The binder covers a largely helical surface of an RIIa domain-containing protein from Trypanosomatidae. Leucine, isoleucine, methionine and tyrosine side chains line this surface, alongside a loop of prolines and charged residues. The binder itself is a three-helix minibinder of 71 residues.

Target sequence: MSGKAPAPLRLRSLKKEDLNYEGRVRAEKHKDELIMDYTAYLAAHPEITPLLHDIMQHLLVQKPDRPLEAMSEFVRTRTSSSL

Starting binder sequence: SSKEYLVEMAKEAAKAGIREAEKAGKSGKEKLEFFEEAYKLIEEIENSDMSDEKAELFLFLILQLIKEEKQ

Co-folded model of the target and the binder:
Amino acid sequence: MSGKAPAPLRLRSLKKEDLNYEGRVRAEKHKDELIMDYTAYLAAHPEITPLLHDIMQHLLVQKPDRPLEAMSEFVRTRTSSSL
Amino acid sequence: SSKEYLVEMAKEAAKAGIREAEKAGKSGKEKLEFFEEAYKLIEEIENSDMSDEKAELFLFLILQLIKEEKQ
Repeated sequence: MSGKAPAPLRLRSLKKEDLNYEGRVRAEKHKDELIMDYTAYLAAHPEITPLLHDIMQHLLVQKPDRPLEAMSEFVRTRTSSSL
Repeated sequence: SSKEYLVEMAKEAAKAGIREAEKAGKSGKEKLEFFEEAYKLIEEIENSDMSDEKAELFLFLILQLIKEEKQ
């Protein structure tokens, strides 16, 4: 039952300092979790990094108007081959 | 959102690479093409209808490639 209506000073005290601290803590924690998750994923799938190097080389040579379309086609072909 | 965060990280890294490559002039031309192509790809992924999980994976991979190329 500590839900007394906040005064305008409470909004003012939540300005820079409080938002900066909480925002920074959340951003750091989220970033660390993302990096850890995807790093573990790459370690579990060692074929992905070489594939991406091949994709980028392909895109740099072809310079397609729609690189995502070209990448999707390239990956689809290689996925079939690796079966 | 994780996708939005990775888009911002990848875009910032590519733009920093573009600025560095432009300062290097002719010796940075190949890196400039790499970073420009990477930025173009990041934008296409951002605006695509692919799943957020797939987009996040590609954005993370592109970010790693950008970091590697800056060496």

All structures here are computer models, and every effect on binding is predicted from them rather than measured. Each mutant is built on and compared with the parent sequence, meaning the best design so far. Mutations are always in the binder.

Q: Binder F34, in helix 2, rests against target M56 and L60. Assess whether F34→W damages binding to the target.

A: It doesn't; predicted binding is stable. W34 touches the same two residues, although binder L65 loses contact with target M56. The site seems to accept a larger aromatic ring without rewarding it. The parent sequence keeps F34.

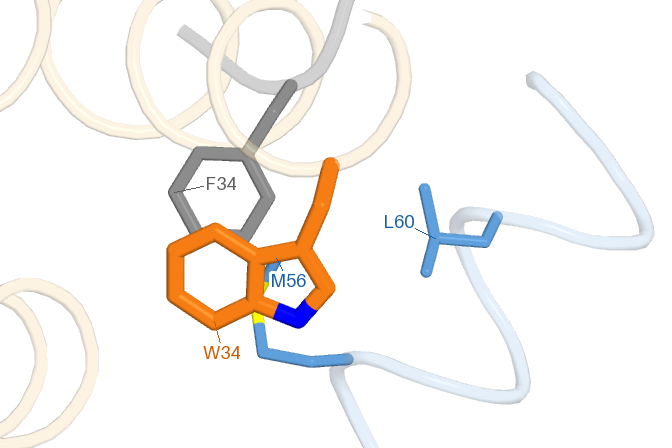
F34→W beside target M56 and L60, with the old side chain in gray, the new one in orange and target residues in blue. Dashes in these pictures mark polar contacts in a single prediction; the text goes by what most predictions agree on, which may be fewer bonds.

Q: Binder L61, in helix 3, sits among target L42, I48 and L52. Explain whether the L61→K mutant gains or loses affinity.

A: It loses predicted affinity and is set aside. The model cannot place it reliably, so its contacts are unknown. A likely cost is putting a charged amine among three hydrocarbon side chains.

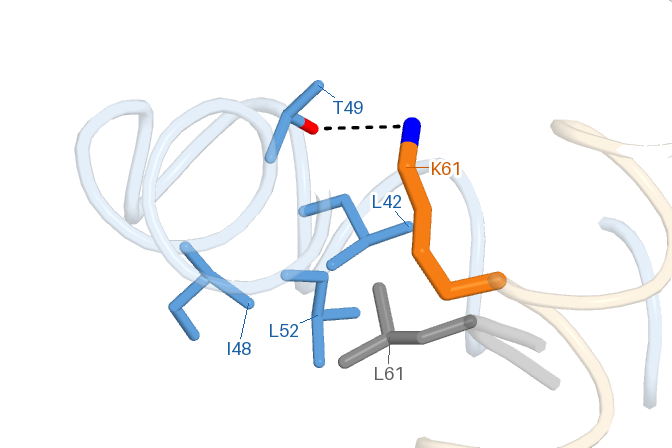
L61→K with target L42, I48, T49 and L52.

Q: In helix 3, binder L57 touches target Y38 and Y41, while binder F60 touches target I35, Y38 and L42. Does L57→A/F60→Y weaken the interaction?

A: Yes, it is predicted to, and neither mutation is kept. The bound arrangement is uncertain. Alanine removes hydrophobic surface and tyrosine brings a hydroxyl to a mostly nonpolar patch, so either could be responsible.

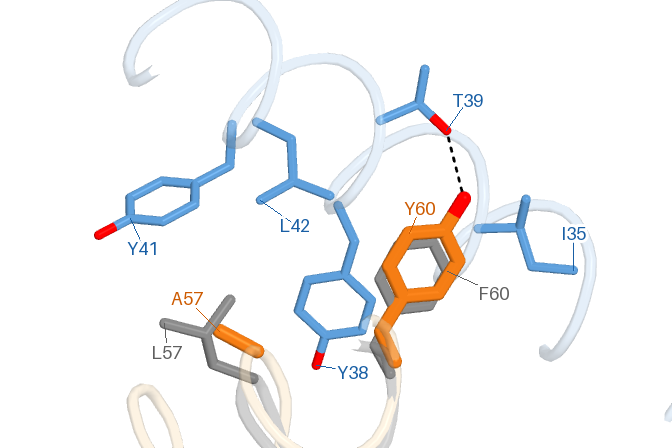
L57→A/F60→Y with target I35, Y38, T39, Y41 and L42.

Q: Binder E44, in helix 2, lies along target R66, P67 and L68 and hydrogen-bonds to the L68 backbone. Binder F34 meets target M56 and L60. Assess whether F34→I/E44→F damages binding.

A: It does; predicted binding suffers badly, and the parent sequence stands. No dependable pose emerges. Phenylalanine cannot make the glutamate's hydrogen bond, which may matter, but losing the ring at position 34 could also contribute.

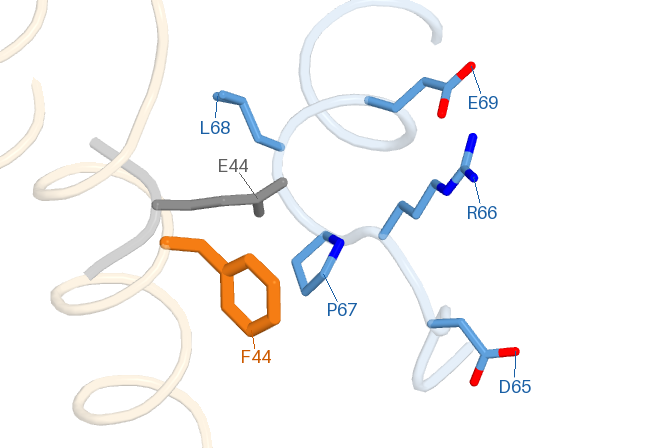
E44→F beside target D65, R66, P67, L68 and E69.

Q: F34→A/E44→P replaces the same ring on target M56 and L60 and the same hydrogen-bond partner of target L68. Does this mutant gain or lose affinity?

A: It loses a great deal of computed affinity and is dropped. Its contacts cannot be assigned with confidence. Alanine strips away most of a side chain, while proline gives up the hydrogen bond and may distort helix 2. Their effects cannot be separated.

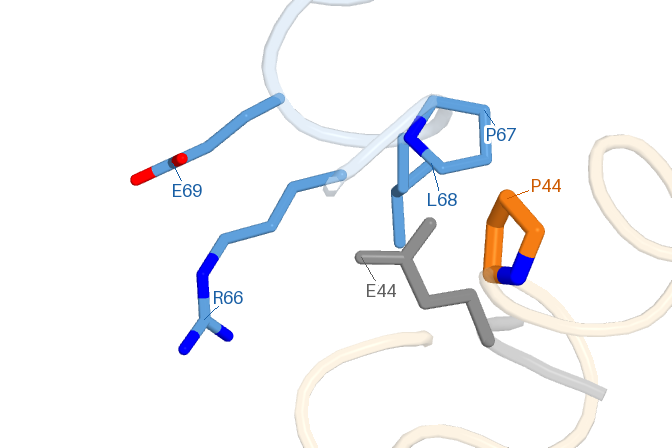
E44→P, with the mutant laid onto the pose of the parent sequence, near target R66, P67, L68 and E69.

Q: Binder E37, in helix 2, lies against target L59 and L60. Binder E56, in helix 3, touches and hydrogen-bonds to target Y38. Does E37→L/E56→S weaken the interaction?

A: No, the modelled interaction tightens, and this mutant becomes the parent sequence. L37 reaches target M56, L59, L60 and P67, while S56 only grazes Y38. The salt bridge from binder E33 to target K63 disappears, as does the hydrogen bond from binder K40 to the target P64 backbone. Replacing a charge with leucine on a hydrophobic patch plausibly outweighs these losses, though the two mutations arrive together.

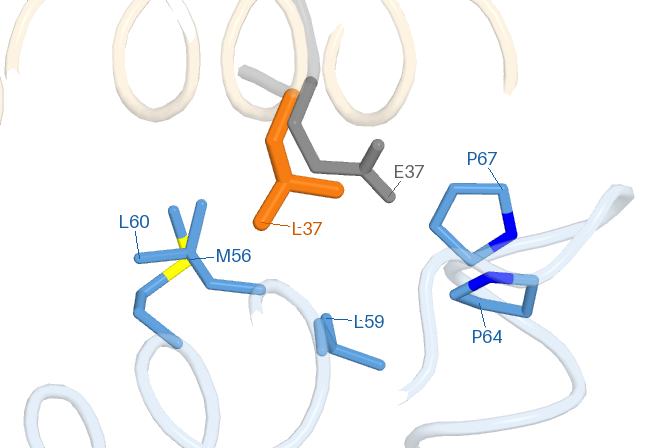
E37→L with target M56, L59, L60, P64 and P67.

Q: Binder M50, in a loop, touches target L68, and binder F60 now contacts target I35, Y38, T39 and L42. Assess whether M50→I/F60→H damages binding.

A: It does; predicted binding falls sharply, and the pair is discarded. The model gives no trustworthy placement. Histidine may be too polar for the patch around position 60, or the shorter, branched isoleucine may fit poorly against L68.

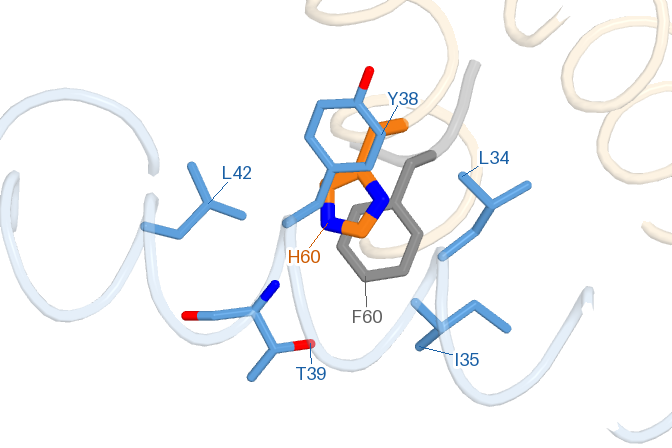
F60→H with target L34, I35, Y38, T39 and L42.

Q: Binder F34 covers target M56 and L60, and binder E68, late in helix 3, hydrogen-bonds to target H53. Explain whether F34→I/E68→G gains or loses affinity.

A: It loses predicted affinity, so the parent sequence is unchanged. I34 touches only L60, G68 makes no lasting contact, and binder L65 parts from H53. Reduced packing, the missing hydrogen bond and glycine's tendency to loosen helices could all play a part.

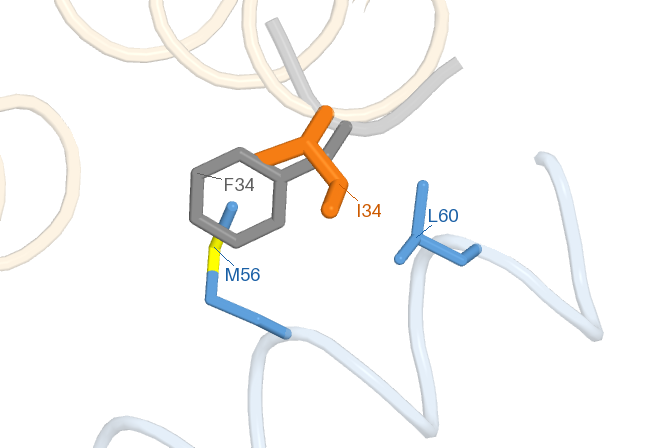
F34→I beside target M56 and L60.

Q: Binder S56 only brushes target Y38, and binder K70, near the end of helix 3, has no consistent partner on the target. Does S56→E/K70→L weaken the interaction?

A: No, the computed interaction is essentially unaffected, and the parent sequence stays. E56 regains its packing and hydrogen bond with Y38, while L70 finds no steady contact. That bond seems to add little, which points to E37→L as the source of the earlier gain.

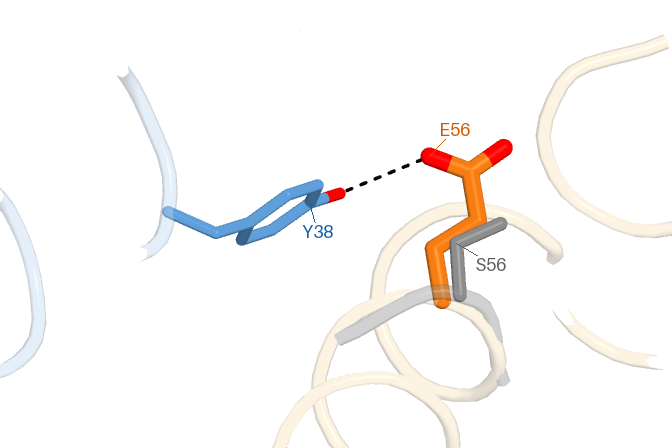
S56→E beside target Y38.

Q: Binder Y5, in helix 1, touches target K31, and binder F58, in helix 3, touches target M71. Assess whether Y5→E/F58→L damages binding.

A: It doesn't; predicted binding improves, and both mutations enter the parent sequence. E5 hydrogen-bonds to target H30 and leans on target L34, while L58 still meets M71. Binder L6 also gains contact with target Y38, and binder L41 with M71. The smaller leucine may let its neighbours settle closer, but the new hydrogen bond could also help.

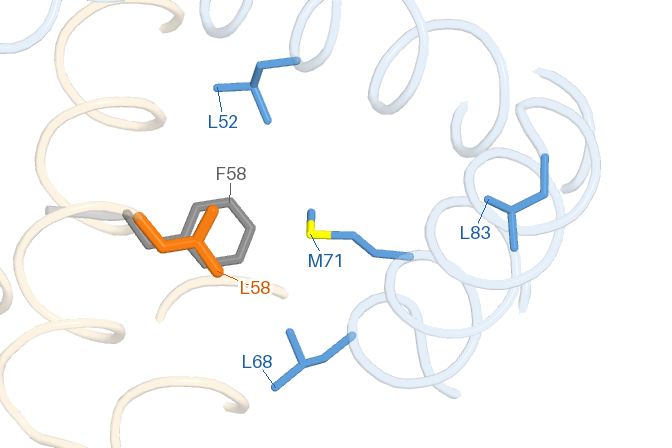
F58→L with target L52, L68, M71 and L83.

Q: Binder I45, in helix 2, sits against target L68. Does the I45→W mutant gain or lose affinity?

A: It loses predicted affinity by a wide margin and is not kept. W45 contacts target M71 instead of L68. Binder L41 loses M71 and binder L65 loses target M56, although binder E44 picks up target P67. The bulky indole probably crowds this site and disturbs the surrounding packing.

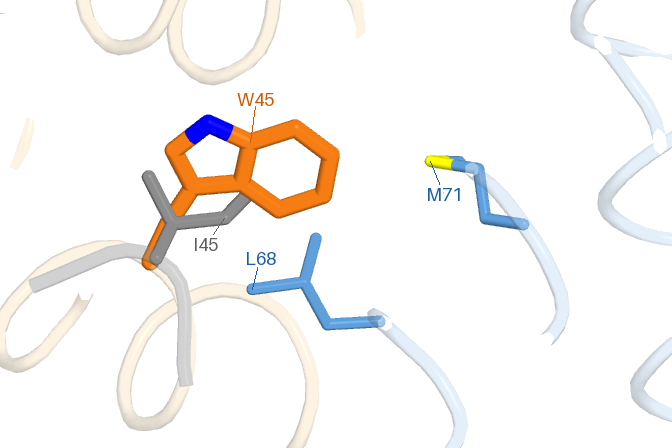
I45→W beside target L68 and M71.

Q: Binder L65, in helix 3, contacts target L52, H53 and M56. Does L65→I weaken the interaction?

A: No, the predicted interaction is much the same, and L65 stays. I65 reaches the same three residues, and binder E44 gains contact with target P67. This position appears indifferent to where its hydrophobic side chain branches.

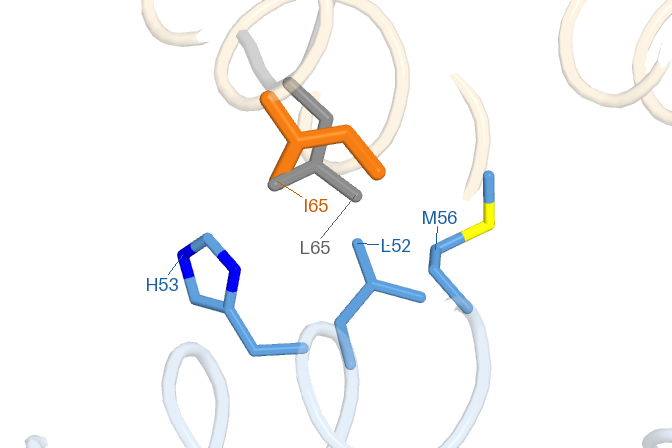
L65→I with target L52, H53 and M56.

Q: Binder L57 lies on target Y38 and Y41, and binder L61 on target L42, I48 and L52. Assess whether L57→F/L61→Q damages binding.

A: It does; modelled binding suffers, and the mutant is set aside. F57 keeps both tyrosines and adds L42, while Q61 keeps L42 and L52 but loses I48. Binder E44 again gains target P67. A polar amide in a hydrophobic pocket is the likelier cost, though this pair alone cannot show it.

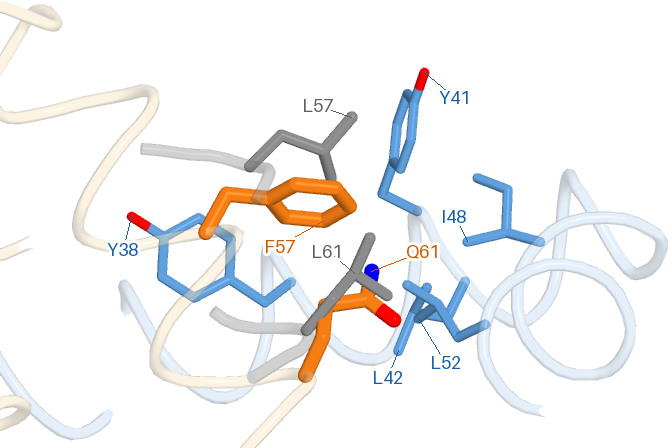
L57→F/L61→Q with target Y38, Y41, L42, I48 and L52.

Q: Binder K40, in helix 2, now hydrogen-bonds to the backbone of target D65 and touches target P67. Binder L58 meets target M71. Explain whether K40→E/L58→F gains or loses affinity.

A: It loses computed affinity, and the parent sequence holds. E40 stays against P67 without the hydrogen bond, F58 still touches M71, and binder L65 loses target M56. Either the missing bond or the extra bulk at position 58 could explain the decline.

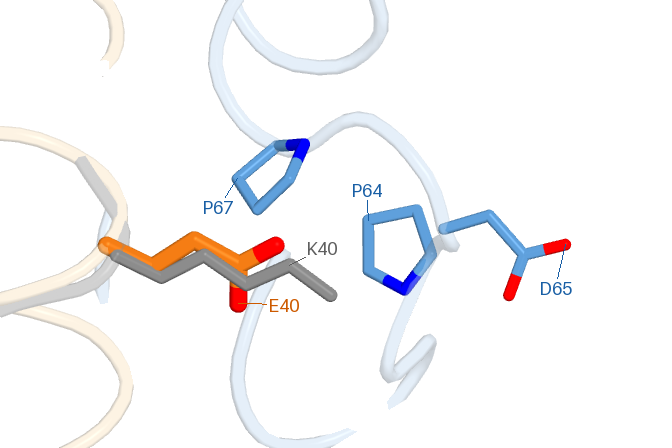
K40→E near target P64, D65 and P67.

Q: Binder K40 engages target D65 and P67, while binder L65 touches target L52, H53 and M56. Does K40→E/L65→Y weaken the interaction?

A: No, it is predicted to be essentially unaffected, and neither mutation is carried forward. E40 again keeps only P67, while Y65 retains all three contacts and adds a hydrogen bond to target Q57. Perhaps K40→E costs little, which would implicate L58→F in the previous mutant, or perhaps the tyrosine compensates for it.

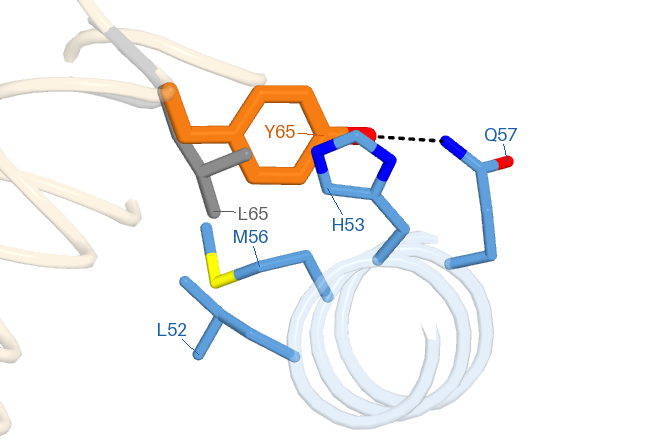
L65→Y with target L52, H53, M56 and Q57.

Q: Binder L57 rests on target Y38 and Y41. Assess whether L57→F alone damages binding.

A: It doesn't; predicted binding improves, and F57 joins the parent sequence. It touches the same tyrosines, and binder S56 settles against Y38. Binder E5 loses its hydrogen bond to target H30, while binder L6 and F60 lose target Y38 and I35, respectively. An aromatic ring probably matches the two tyrosines better than leucine does. This also suggests that L61→Q accounts for the loss when the two are paired.

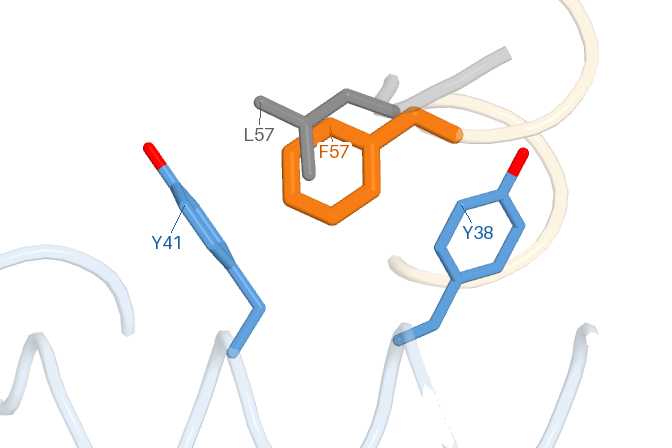
L57→F beside target Y38 and Y41.

Q: Binder L61 still sits among target L42, I48 and L52. Does the L61→I mutant gain or lose affinity?

A: Its predicted affinity drops steeply, so L61 is retained. I61 touches only L52, and binder L65 loses that residue, although binder F60 regains target I35. Isoleucine matches leucine in size but branches nearer the backbone, so this pocket appears to demand shape as well as hydrophobicity.

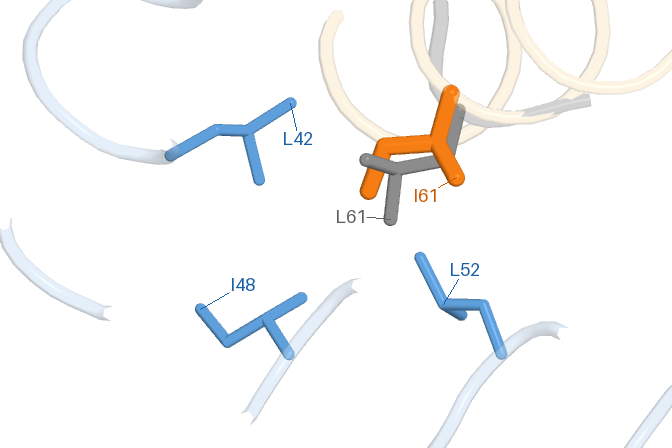
L61→I with target L42, I48 and L52.

The best design overall carries Y5→E/E37→L/E56→S/L57→F/F58→L. It is predicted to bind far better than the starting binder, and its interface is modelled with confidence.

Final binder sequence: SSKEELVEMAKEAAKAGIREAEKAGKSGKEKLEFFELAYKLIEEIENSDMSDEKASFLLFLILQLIKEEKQ

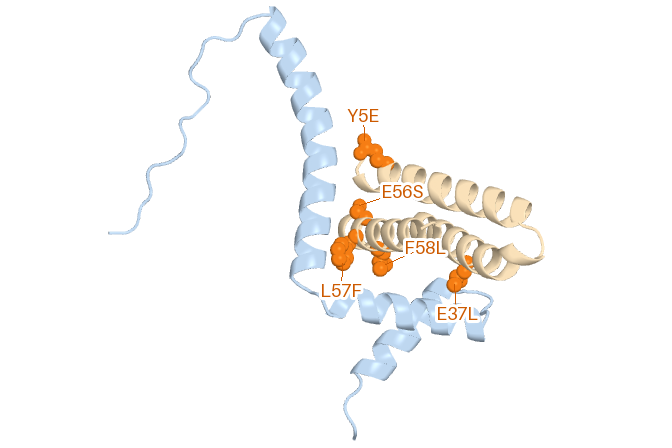
The whole final complex, with the target in pale blue, the binder in pale orange and the side chains that differ from the start as orange spheres.

Against this target, the predictions favor a closely fitted hydrophobic face on binder helices 2 and 3. They favor leucine at 61 for target L42, I48 and L52, phenylalanine at 57 for target Y38 and Y41, and leucine over glutamate at 37 for target M56, L59, L60 and P67. Binder L41, I45 and M50 extend this face over target L68.

On evidence from paired mutations, the predictions also favor an aromatic ring at 34, leucine at 58 and phenylalanine at 60. With the same caution, they support keeping the hydrogen bonds from binder E44 to the target L68 backbone and from binder E68 to target H53. The value of binder K40 and E5 is less clear. Position 65 appears to accept several large, mostly hydrophobic side chains, and position 56 either serine or glutamate.

The predictions disfavor charge, polarity or early branching at 61, and tryptophan at 45. They also argue for caution with more polar rings at 60, alanine at 57, and proline or glycine within the binding helices, although each of these appears only alongside another mutation.